Shaping a minibinder for an Edwardsiella permease

A surface of helices and loops poses a mixed chemical problem. Its greasy side chains favor burial, while its polar groups give up water readily only when offered another partner. Our target, a permease from Edwardsiella or possibly one domain of it, presents such a surface to a 75-residue minibinder. All structures here, and all verdicts on whether binding rises, falls or holds, come from computation rather than measurement.

Target sequence: MMTREERAMSRYDQGKQVFDYYTQQSKHHLSDEIGDVAPEIQRYIVEFVFGEIYARPGLSPGEKTLTAISALATLGSCEAELTANINNALNVAVAPKKILDTLIHLIPYAGLPRTLNAIRVAQRVFADRDITLPRPPASTRSHGAPDGE

Starting binder: SKMLEELLAQFTPEELEEYKRAFRGLSPKQKKLAVNMARVMVRNGSFDADEARSIKKGENAMLLVAVMIVLAPNQ

This is the structural model for those sequences.
Amino acid sequence: MMTREERAMSRYDQGKQVFDYYTQQSKHHLSDEIGDVAPEIQRYIVEFVFGEIYARPGLSPGEKTLTAISALATLGSCEAELTANINNALNVAVAPKKILDTLIHLIPYAGLPRTLNAIRVAQRVFADRDITLPRPPASTRSHGAPDGE
Amino acid sequence: SKMLEELLAQFTPEELEEYKRAFRGLSPKQKKLAVNMARVMVRNGSFDADEARSIKKGENAMLLVAVMIVLAPNQ
């Protein structure tokens, strides 16, 4: 039988392993800054957000990151957390184009201004990682174009 | 284990070798992160054969291999 302290450390350690998988100790996550003034918030993020919510079955790690990105982009004014979650998506091998396609898919629900703001955040993350997306092929760009394709 | 057998049945030998090759190409840090995450998922029952069928090649192949390592009898 584990003591209360051993169980608490086990929860944090389990959450930390999930947290580290997604963040890969990236400097973009806010937990380091918050830990100095509100250590219980860092514990909630590690133990609950990552150790319980992100540990649930049913969605792949990539799907979880795209879900978070979609929610944060739609809320707006969450650029620090949106940056962190775009980095997490890249860390778990979501393709940069898939991140952009997800954001574009939000336009009918979040509106163009919020979606453009989210795309600018993604562009900054990609630039920080030296990621350059190829231009779409002319045939893709002209899918709805006039005759003469 | 039964879970390992079900998981292996989802993939051809060629697919499994491709995924193993990708895992072997990871840095030591990346391998450790993947195996640690896999241990959490197995302990919590949060990765199963049904989810393996939805895994896209390239996104989660390395985590899939880490789960198989954790489930192997000679851990």

The starting binder, which has no reliably modelled position on the target, is our first lead. Every change is made in the binder, on the current lead.

1. Q: Suppose we swap in p.Tyr19Phe/p.Asn60Asp. Is that a predicted upgrade for binding? A: No, more of a wash. Position 19 in helix 2 loses a hydroxyl, and loop position 60 gains a negative charge. Neither design settles on the target, so contacts offer no explanation. The lead stays.

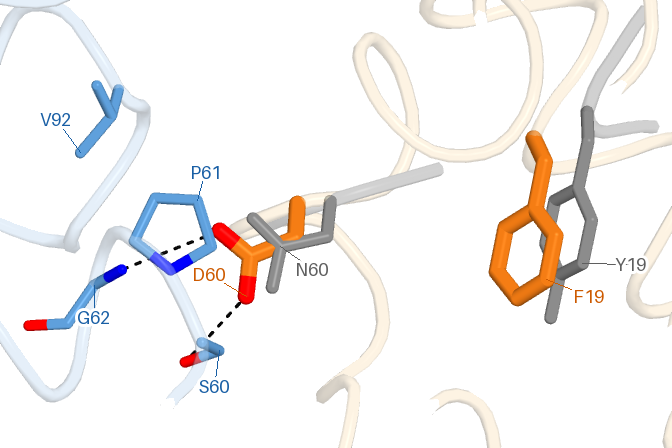
The changes p.Tyr19Phe/p.Asn60Asp, with old side chains in gray, new ones in orange, and target Ser60, Pro61, Gly62 and Val92 in blue. These views use one predicted model apiece and draw its polar contacts as dashes; the text counts only contacts that most of the models share.

2. Q: Does p.Lys56Leu/p.Glu59Ile outperform the current lead in predicted binding? A: No, it underperforms and is dropped. Charged residues in helix 4 and the following loop become hydrocarbons. That removes hydrogen-bonding capacity, but without a dependable placement we cannot tie the loss to a contact.

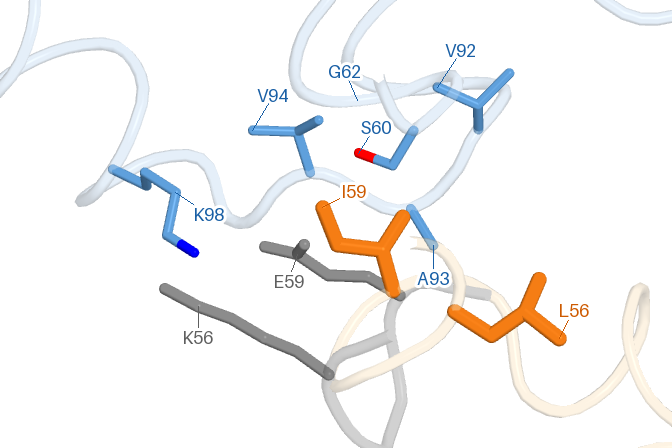
The changes p.Lys56Leu/p.Glu59Ile, with target Ser60, Gly62, Val92, Ala93, Val94 and Lys98.

3. Q: Is the predicted effect of p.Arg43Tyr/p.Gly45Phe beneficial, detrimental or neutral? A: Detrimental, so the lead stays. Aromatic rings replace an arginine in helix 3 and a glycine in the next loop. The turn may need glycine's flexibility, though the binder's placement remains too uncertain to say.

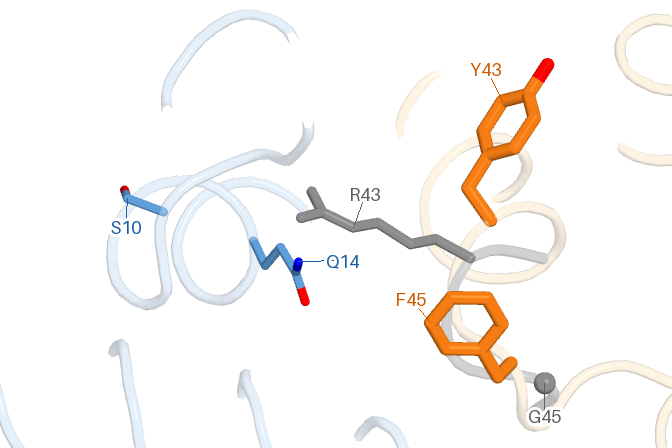
The changes p.Arg43Tyr/p.Gly45Phe, with target Ser10 and Gln14.

4. Q: Is p.Asn60Asp alone a stronger or weaker predicted binder than the current lead? A: Neither; it is about on par and is not kept. This loop swap preserves shape while adding charge, and the binder still finds no settled position.

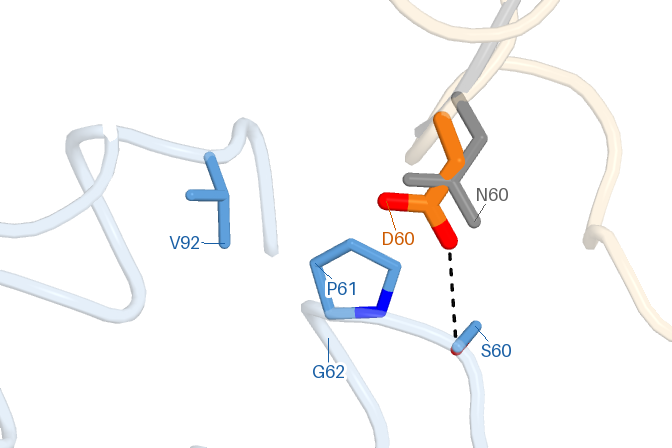
The change p.Asn60Asp, with target Ser60, Pro61, Gly62 and Val92.

5. Q: Which is modelled to bind more tightly, p.Ala22Glu/p.Ala34His or the current lead? A: The variant, which becomes the lead. A credible complex now appears. Binder His34, in helix 3, rests against target Tyr21, while Glu22, in helix 2, makes no lasting contact. A ring offers tyrosine more surface than alanine's methyl does, which may help, but the changes arrive together and share the credit.

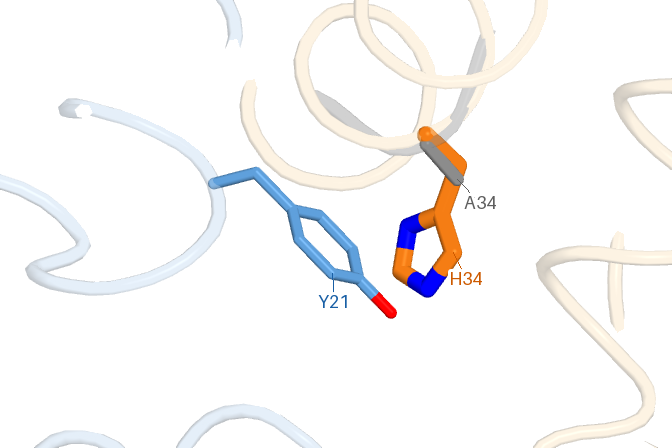
The change p.Ala34His, with target Tyr21.

6. Q: What should we expect for binding from p.Val35Leu/p.Met62Ile? A: A predicted improvement, and both changes carry forward. Neither position, in helices 3 and 5, holds a contact with the target before or after. Elsewhere, binder Glu51 settles against target Leu59 and Ser60, binder Glu59 gains a hydrogen bond to target Ser60, and binder Leu63 leaves target Pro61. Repacking within the binder may present its polar groups better.

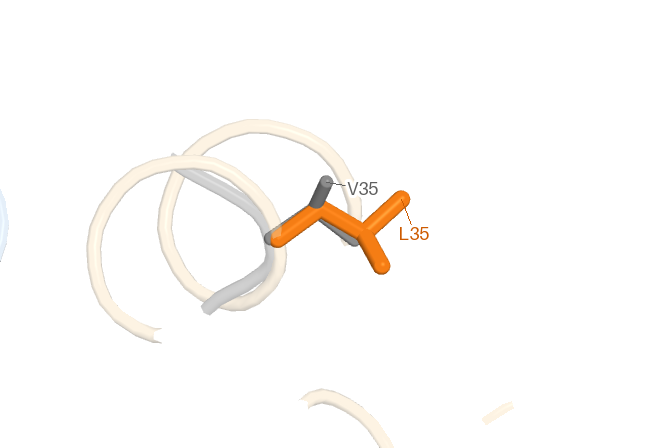
The change p.Val35Leu, with no target residue near enough to draw.

7. Q: Would p.Asn44Asp be an upgrade for modelled binding? A: No, a downgrade, and it is dropped. Binder Asn44, in helix 3, hydrogen-bonds to the backbone of target Ala55; aspartate loses that link. An amide can donate to a backbone carbonyl and a carboxylate cannot, which probably explains it. Binder Glu51 also moves from target Leu59 and Ser60 toward Pro57, and binder Glu59 loses its bond to target Ser60.

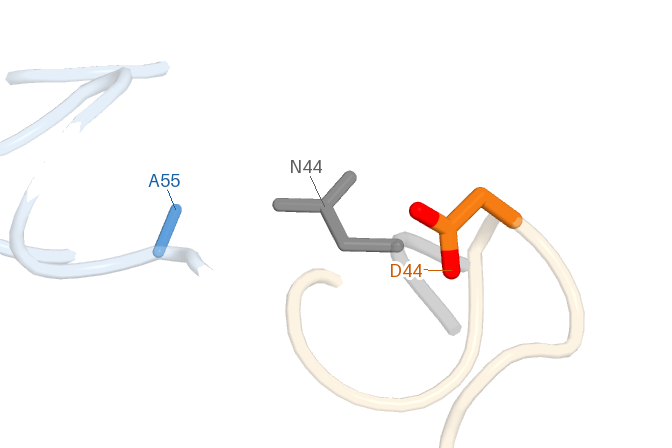
The change p.Asn44Asp, with target Ala55.

8. Q: Does p.Gln30His/p.Gly45Met beat the current lead at predicted binding? A: No, it falls far short, and the lead stays. Binder Gln30, in helix 3, only grazes target Gln24, and loop Gly45 has no lasting contact, yet the variant loses its defined placement. Replacing Gly45 again accompanies a decline, hinting at a role in shaping the turn, though neither trial isolates it.

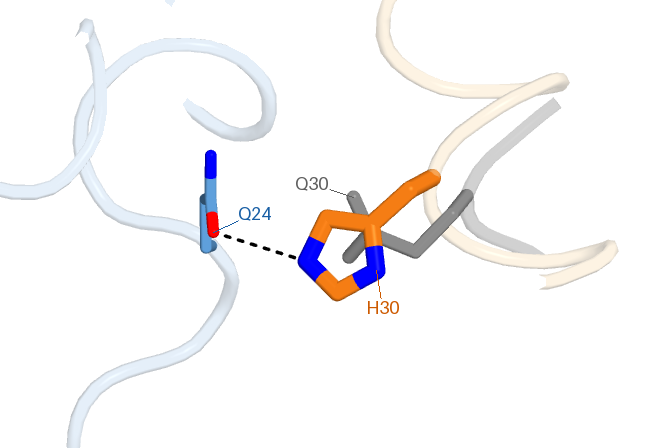
The change p.Gln30His, with target Gln24.

9. Q: Which label fits p.Leu33Ala/p.Glu59Asp in the predictions: beneficial, detrimental or neutral? A: Severely detrimental; the complex becomes uncertain and the pair is dropped. In the lead, helix 3's Leu33 lies against target Asp20, while the binder's loop Glu59 hydrogen-bonds to target Ser60 and the backbone of Gly62 and Glu63. Backbone NH groups near the start of a helix suit a carboxylate. Aspartate may not reach them, but alanine's lost bulk could matter too.

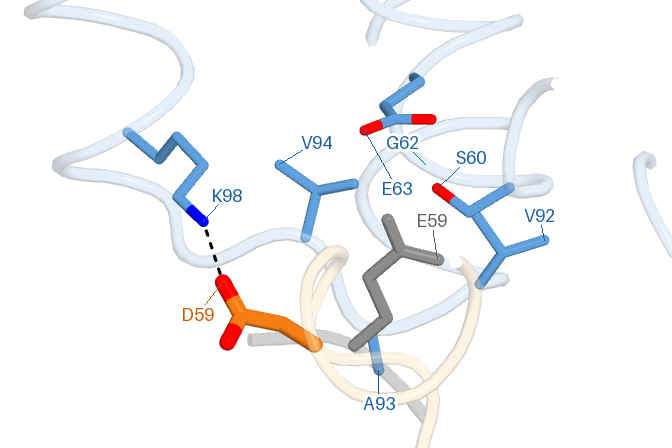
The change p.Glu59Asp, with target Ser60, Gly62, Glu63 and the nearby Val92, Ala93, Val94 and Lys98.

10. Q: Is p.Lys29Val/p.Ser46Arg predicted to bind more strongly or more weakly than the current lead? A: More weakly, so the lead stays. Valine in helix 3 gives up Lys29's faint touch on target Gln25, while loop Arg46 leans on target Pro57, which serine only brushed. Binder Glu51 and Glu59 lose the same contacts as in trial 7. The added contact may come at the cost of the neighboring fit.

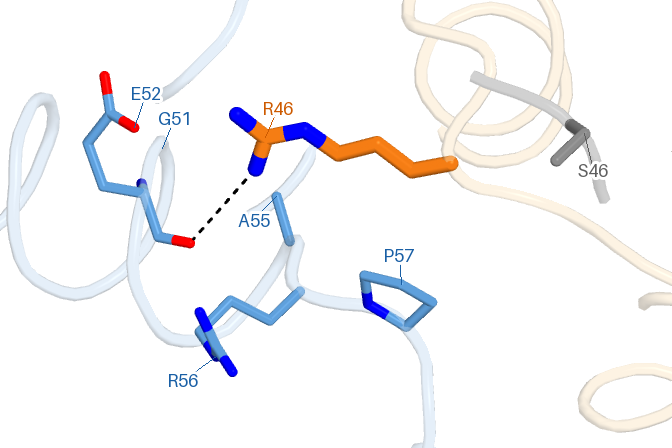
The change p.Ser46Arg, with the old binder laid onto the new pose, beside target Gly51, Glu52, Ala55, Arg56 and Pro57.

11. Q: Between p.Asp48Thr/p.Asn60Asp and the current lead, which has the tighter computed binding? A: The variant, our new lead. Loop position 48 stays off the target. Binder Asp60 keeps asparagine's hydrogen bond to target Tyr21 and its backbone pairing with target Val92, while binder Val40 gains contact with target Gln17. A carboxylate is a good acceptor for tyrosine's hydroxyl, but Asp60 alone was neutral in the unsettled starting design, so we cannot credit it separately.

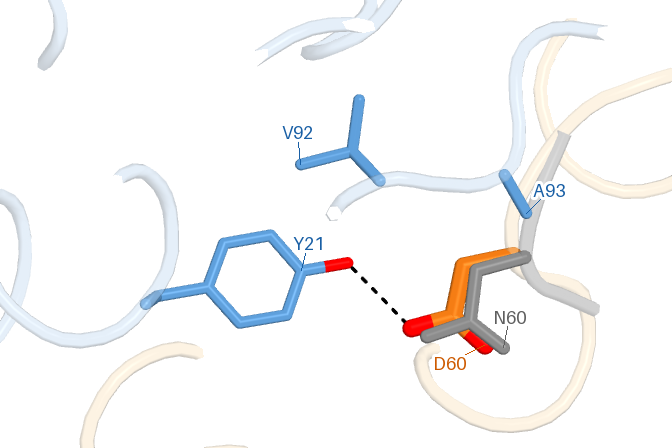
The change p.Asn60Asp, with target Tyr21, Val92 and Ala93.

12. Q: What outcome for binding do we anticipate from p.Ser46Gln/p.Glu51Asp? A: A steep predicted decline, so neither is kept. Loop position 46 touches target Pro57 either way. In helix 4, Asp51 retains contact with target Pro57 and the hydrogen bond to Gly58's backbone, but no longer lies along Gly58 and Leu59. Binder Glu59 and Asp60 also lose their bonds to the target backbone. The shorter acid may pull the binder out of register.

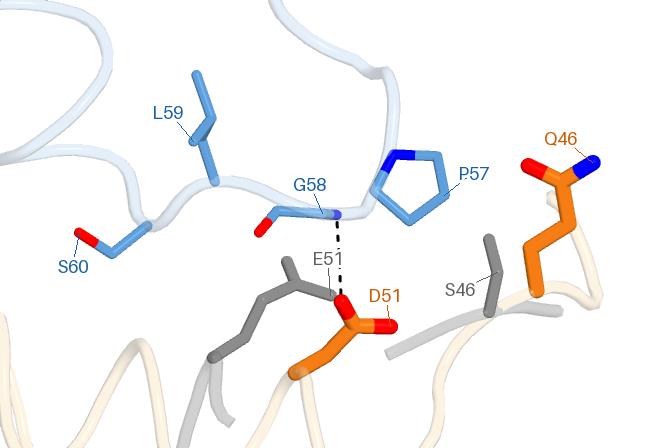
The changes p.Ser46Gln/p.Glu51Asp, with target Pro57, Gly58, Leu59 and Ser60.

13. Q: Suppose we introduce p.Glu59Trp/p.Asp60Val. Is predicted binding upgraded? A: No, it is sharply downgraded, and the lead stays. The binder loop's acids had bonded to target Ser60, Gly62, Glu63 and Tyr21, and the variant has no trustworthy placement. Neither new side chain can accept those hydrogen bonds, a likely reason for the loss.

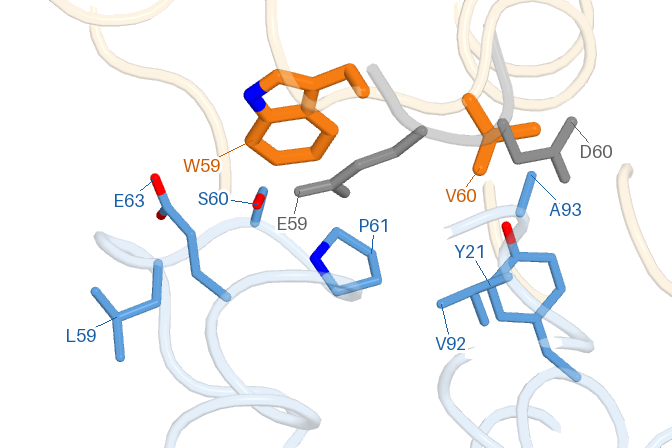
The p.Glu59Trp/p.Asp60Val variant laid onto the earlier design's pose, with target Tyr21, Ser60, Glu63 and Val92 among the residues drawn.

14. Q: Does p.Glu51Tyr/p.Ser54Thr outperform the current lead in the model? A: No, it does far worse and is dropped. Both changes sit in helix 4. Tyr51 gives up the backbone bond to target Gly58 and lies on target Ser60 and Pro61, which binder Ile55 vacates. Thr54 loses serine's hydrogen bond to target Glu63. Bulk seems to displace the existing fit, and a new salt bridge from binder Glu59 to target Lys98 does not compensate.

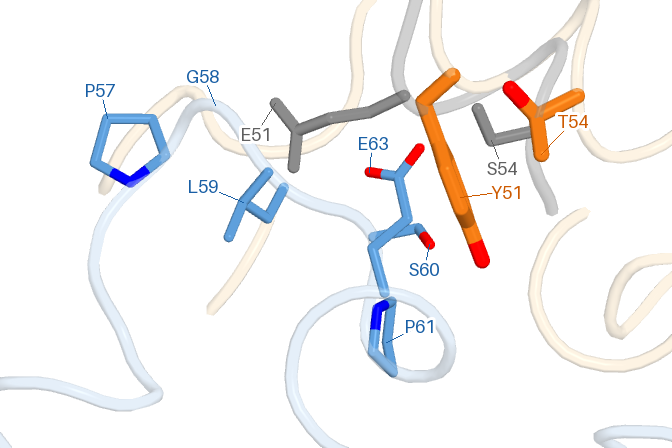
The changes p.Glu51Tyr/p.Ser54Thr, with target Pro57 through Pro61 and Glu63.

15. Q: Is p.Ser54His/p.Asp60Ser computed to be beneficial, detrimental or neutral? A: Strongly detrimental, so the lead stays. Binder His54 touches target Glu63 without serine's hydrogen bond. Binder Ser60 loses aspartate's links to target Tyr21 and Val92, merely skimming Val92 and Ala93. Binder Ser46 also takes over from Asn44 at target Ala55. Being polar is apparently insufficient without the matching reach and geometry.

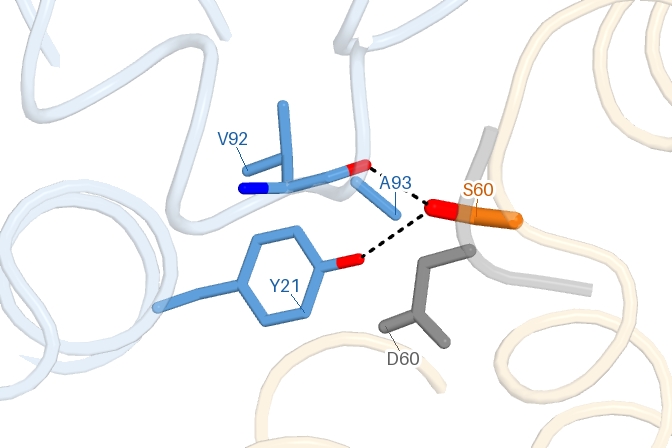
The change p.Asp60Ser, with target Tyr21, Val92 and Ala93.

16. Q: Is p.Arg43Ile/p.Gly58Lys a stronger or weaker predicted binder than the current lead? A: Much weaker, and it is dropped. Helix 3's Arg43 had lightly touched target Gln14 and Gln17, and loop Gly58 had skimmed target Ala93, Val94 and Lys98. Both replacements lose touch and the binder shifts. Its Asn44 trades target Ala55 for Gln14, and its Lys57 approaches target Lys98. Repulsion and a distorted loop may contribute.

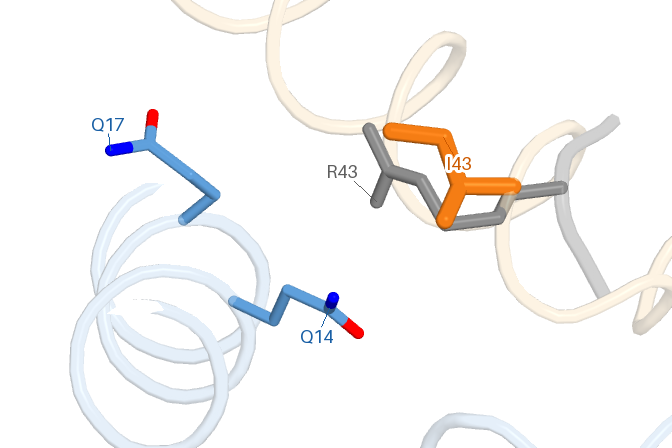
The change p.Arg43Ile, with target Gln14 and Gln17.

17. Q: Which is expected to bind more tightly, p.Val67Ala or the current lead? A: The variant, which takes the lead. Position 67, in helix 5, has no lasting target contact in either form. Yet binder Met37 gains target Tyr22 and binder Met41 gains target Pro61, while binder Lys29 leaves target Gln25. The smaller side chain may let helix 3 settle differently.

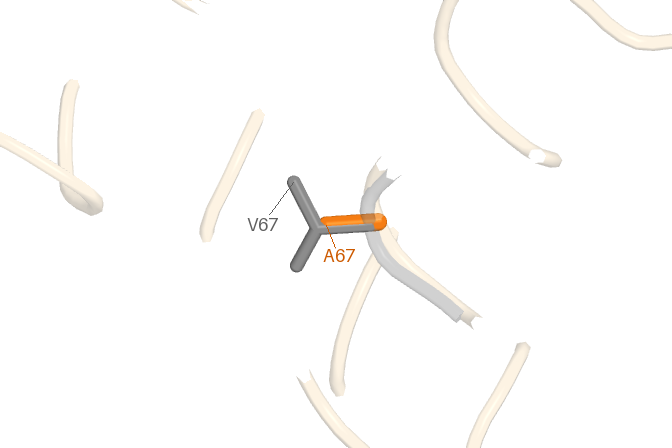
The change p.Val67Ala, with no target residue near enough to draw.

This design is the best overall, with a confidently modelled interface and far better predicted binding than the start. It carries p.Ala22Glu/p.Ala34His/p.Val35Leu/p.Asp48Thr/p.Asn60Asp/p.Met62Ile/p.Val67Ala.

Final binder: SKMLEELLAQFTPEELEEYKREFRGLSPKQKKLHLNMARVMVRNGSFTADEARSIKKGEDAILLVAAMIVLAPNQ

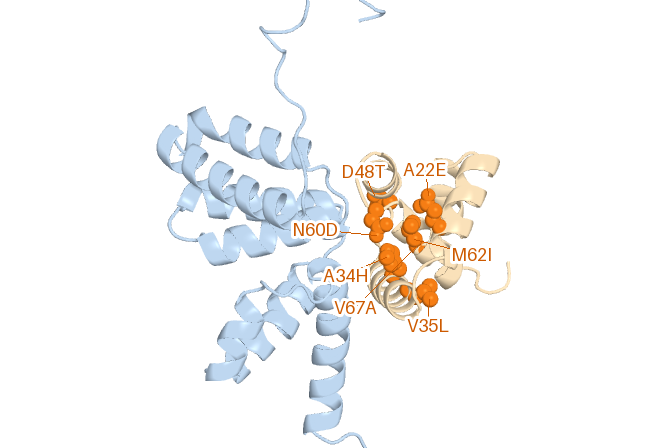
The final complex, with the target in pale blue, the binder in pale orange and side chains that differ from the start as orange spheres.

What does this target want? The predictions favor nonpolar side chains along its helical face: binder Leu33, Met37, Val40 and Leu63 cover target Gln17, Val18, Asp20, Tyr21 and Tyr22, while binder Met41 and Ile55 meet target Pro61. Binder Gln30 and Asn36 add amides at target Gln24 and Gln17.

They also favor precisely sized polar groups: an amide at binder 44 for target Ala55's backbone, glutamate at 51 along target Gly58 to Ser60, serine at 54 for target Glu63, glutamate at 59 for target Ser60 and the backbone just beyond, and aspartate or asparagine at 60 for target Tyr21 and Val92.

They disfavor an acid at binder 44, shortening or bulking up the glutamates, and replacing Ser54 or the loop glycines 45 and 58, although only the first was tested alone. Finally, they reward modest changes away from the interface, such as alanine at 67, which appear to improve how the contacting residues sit.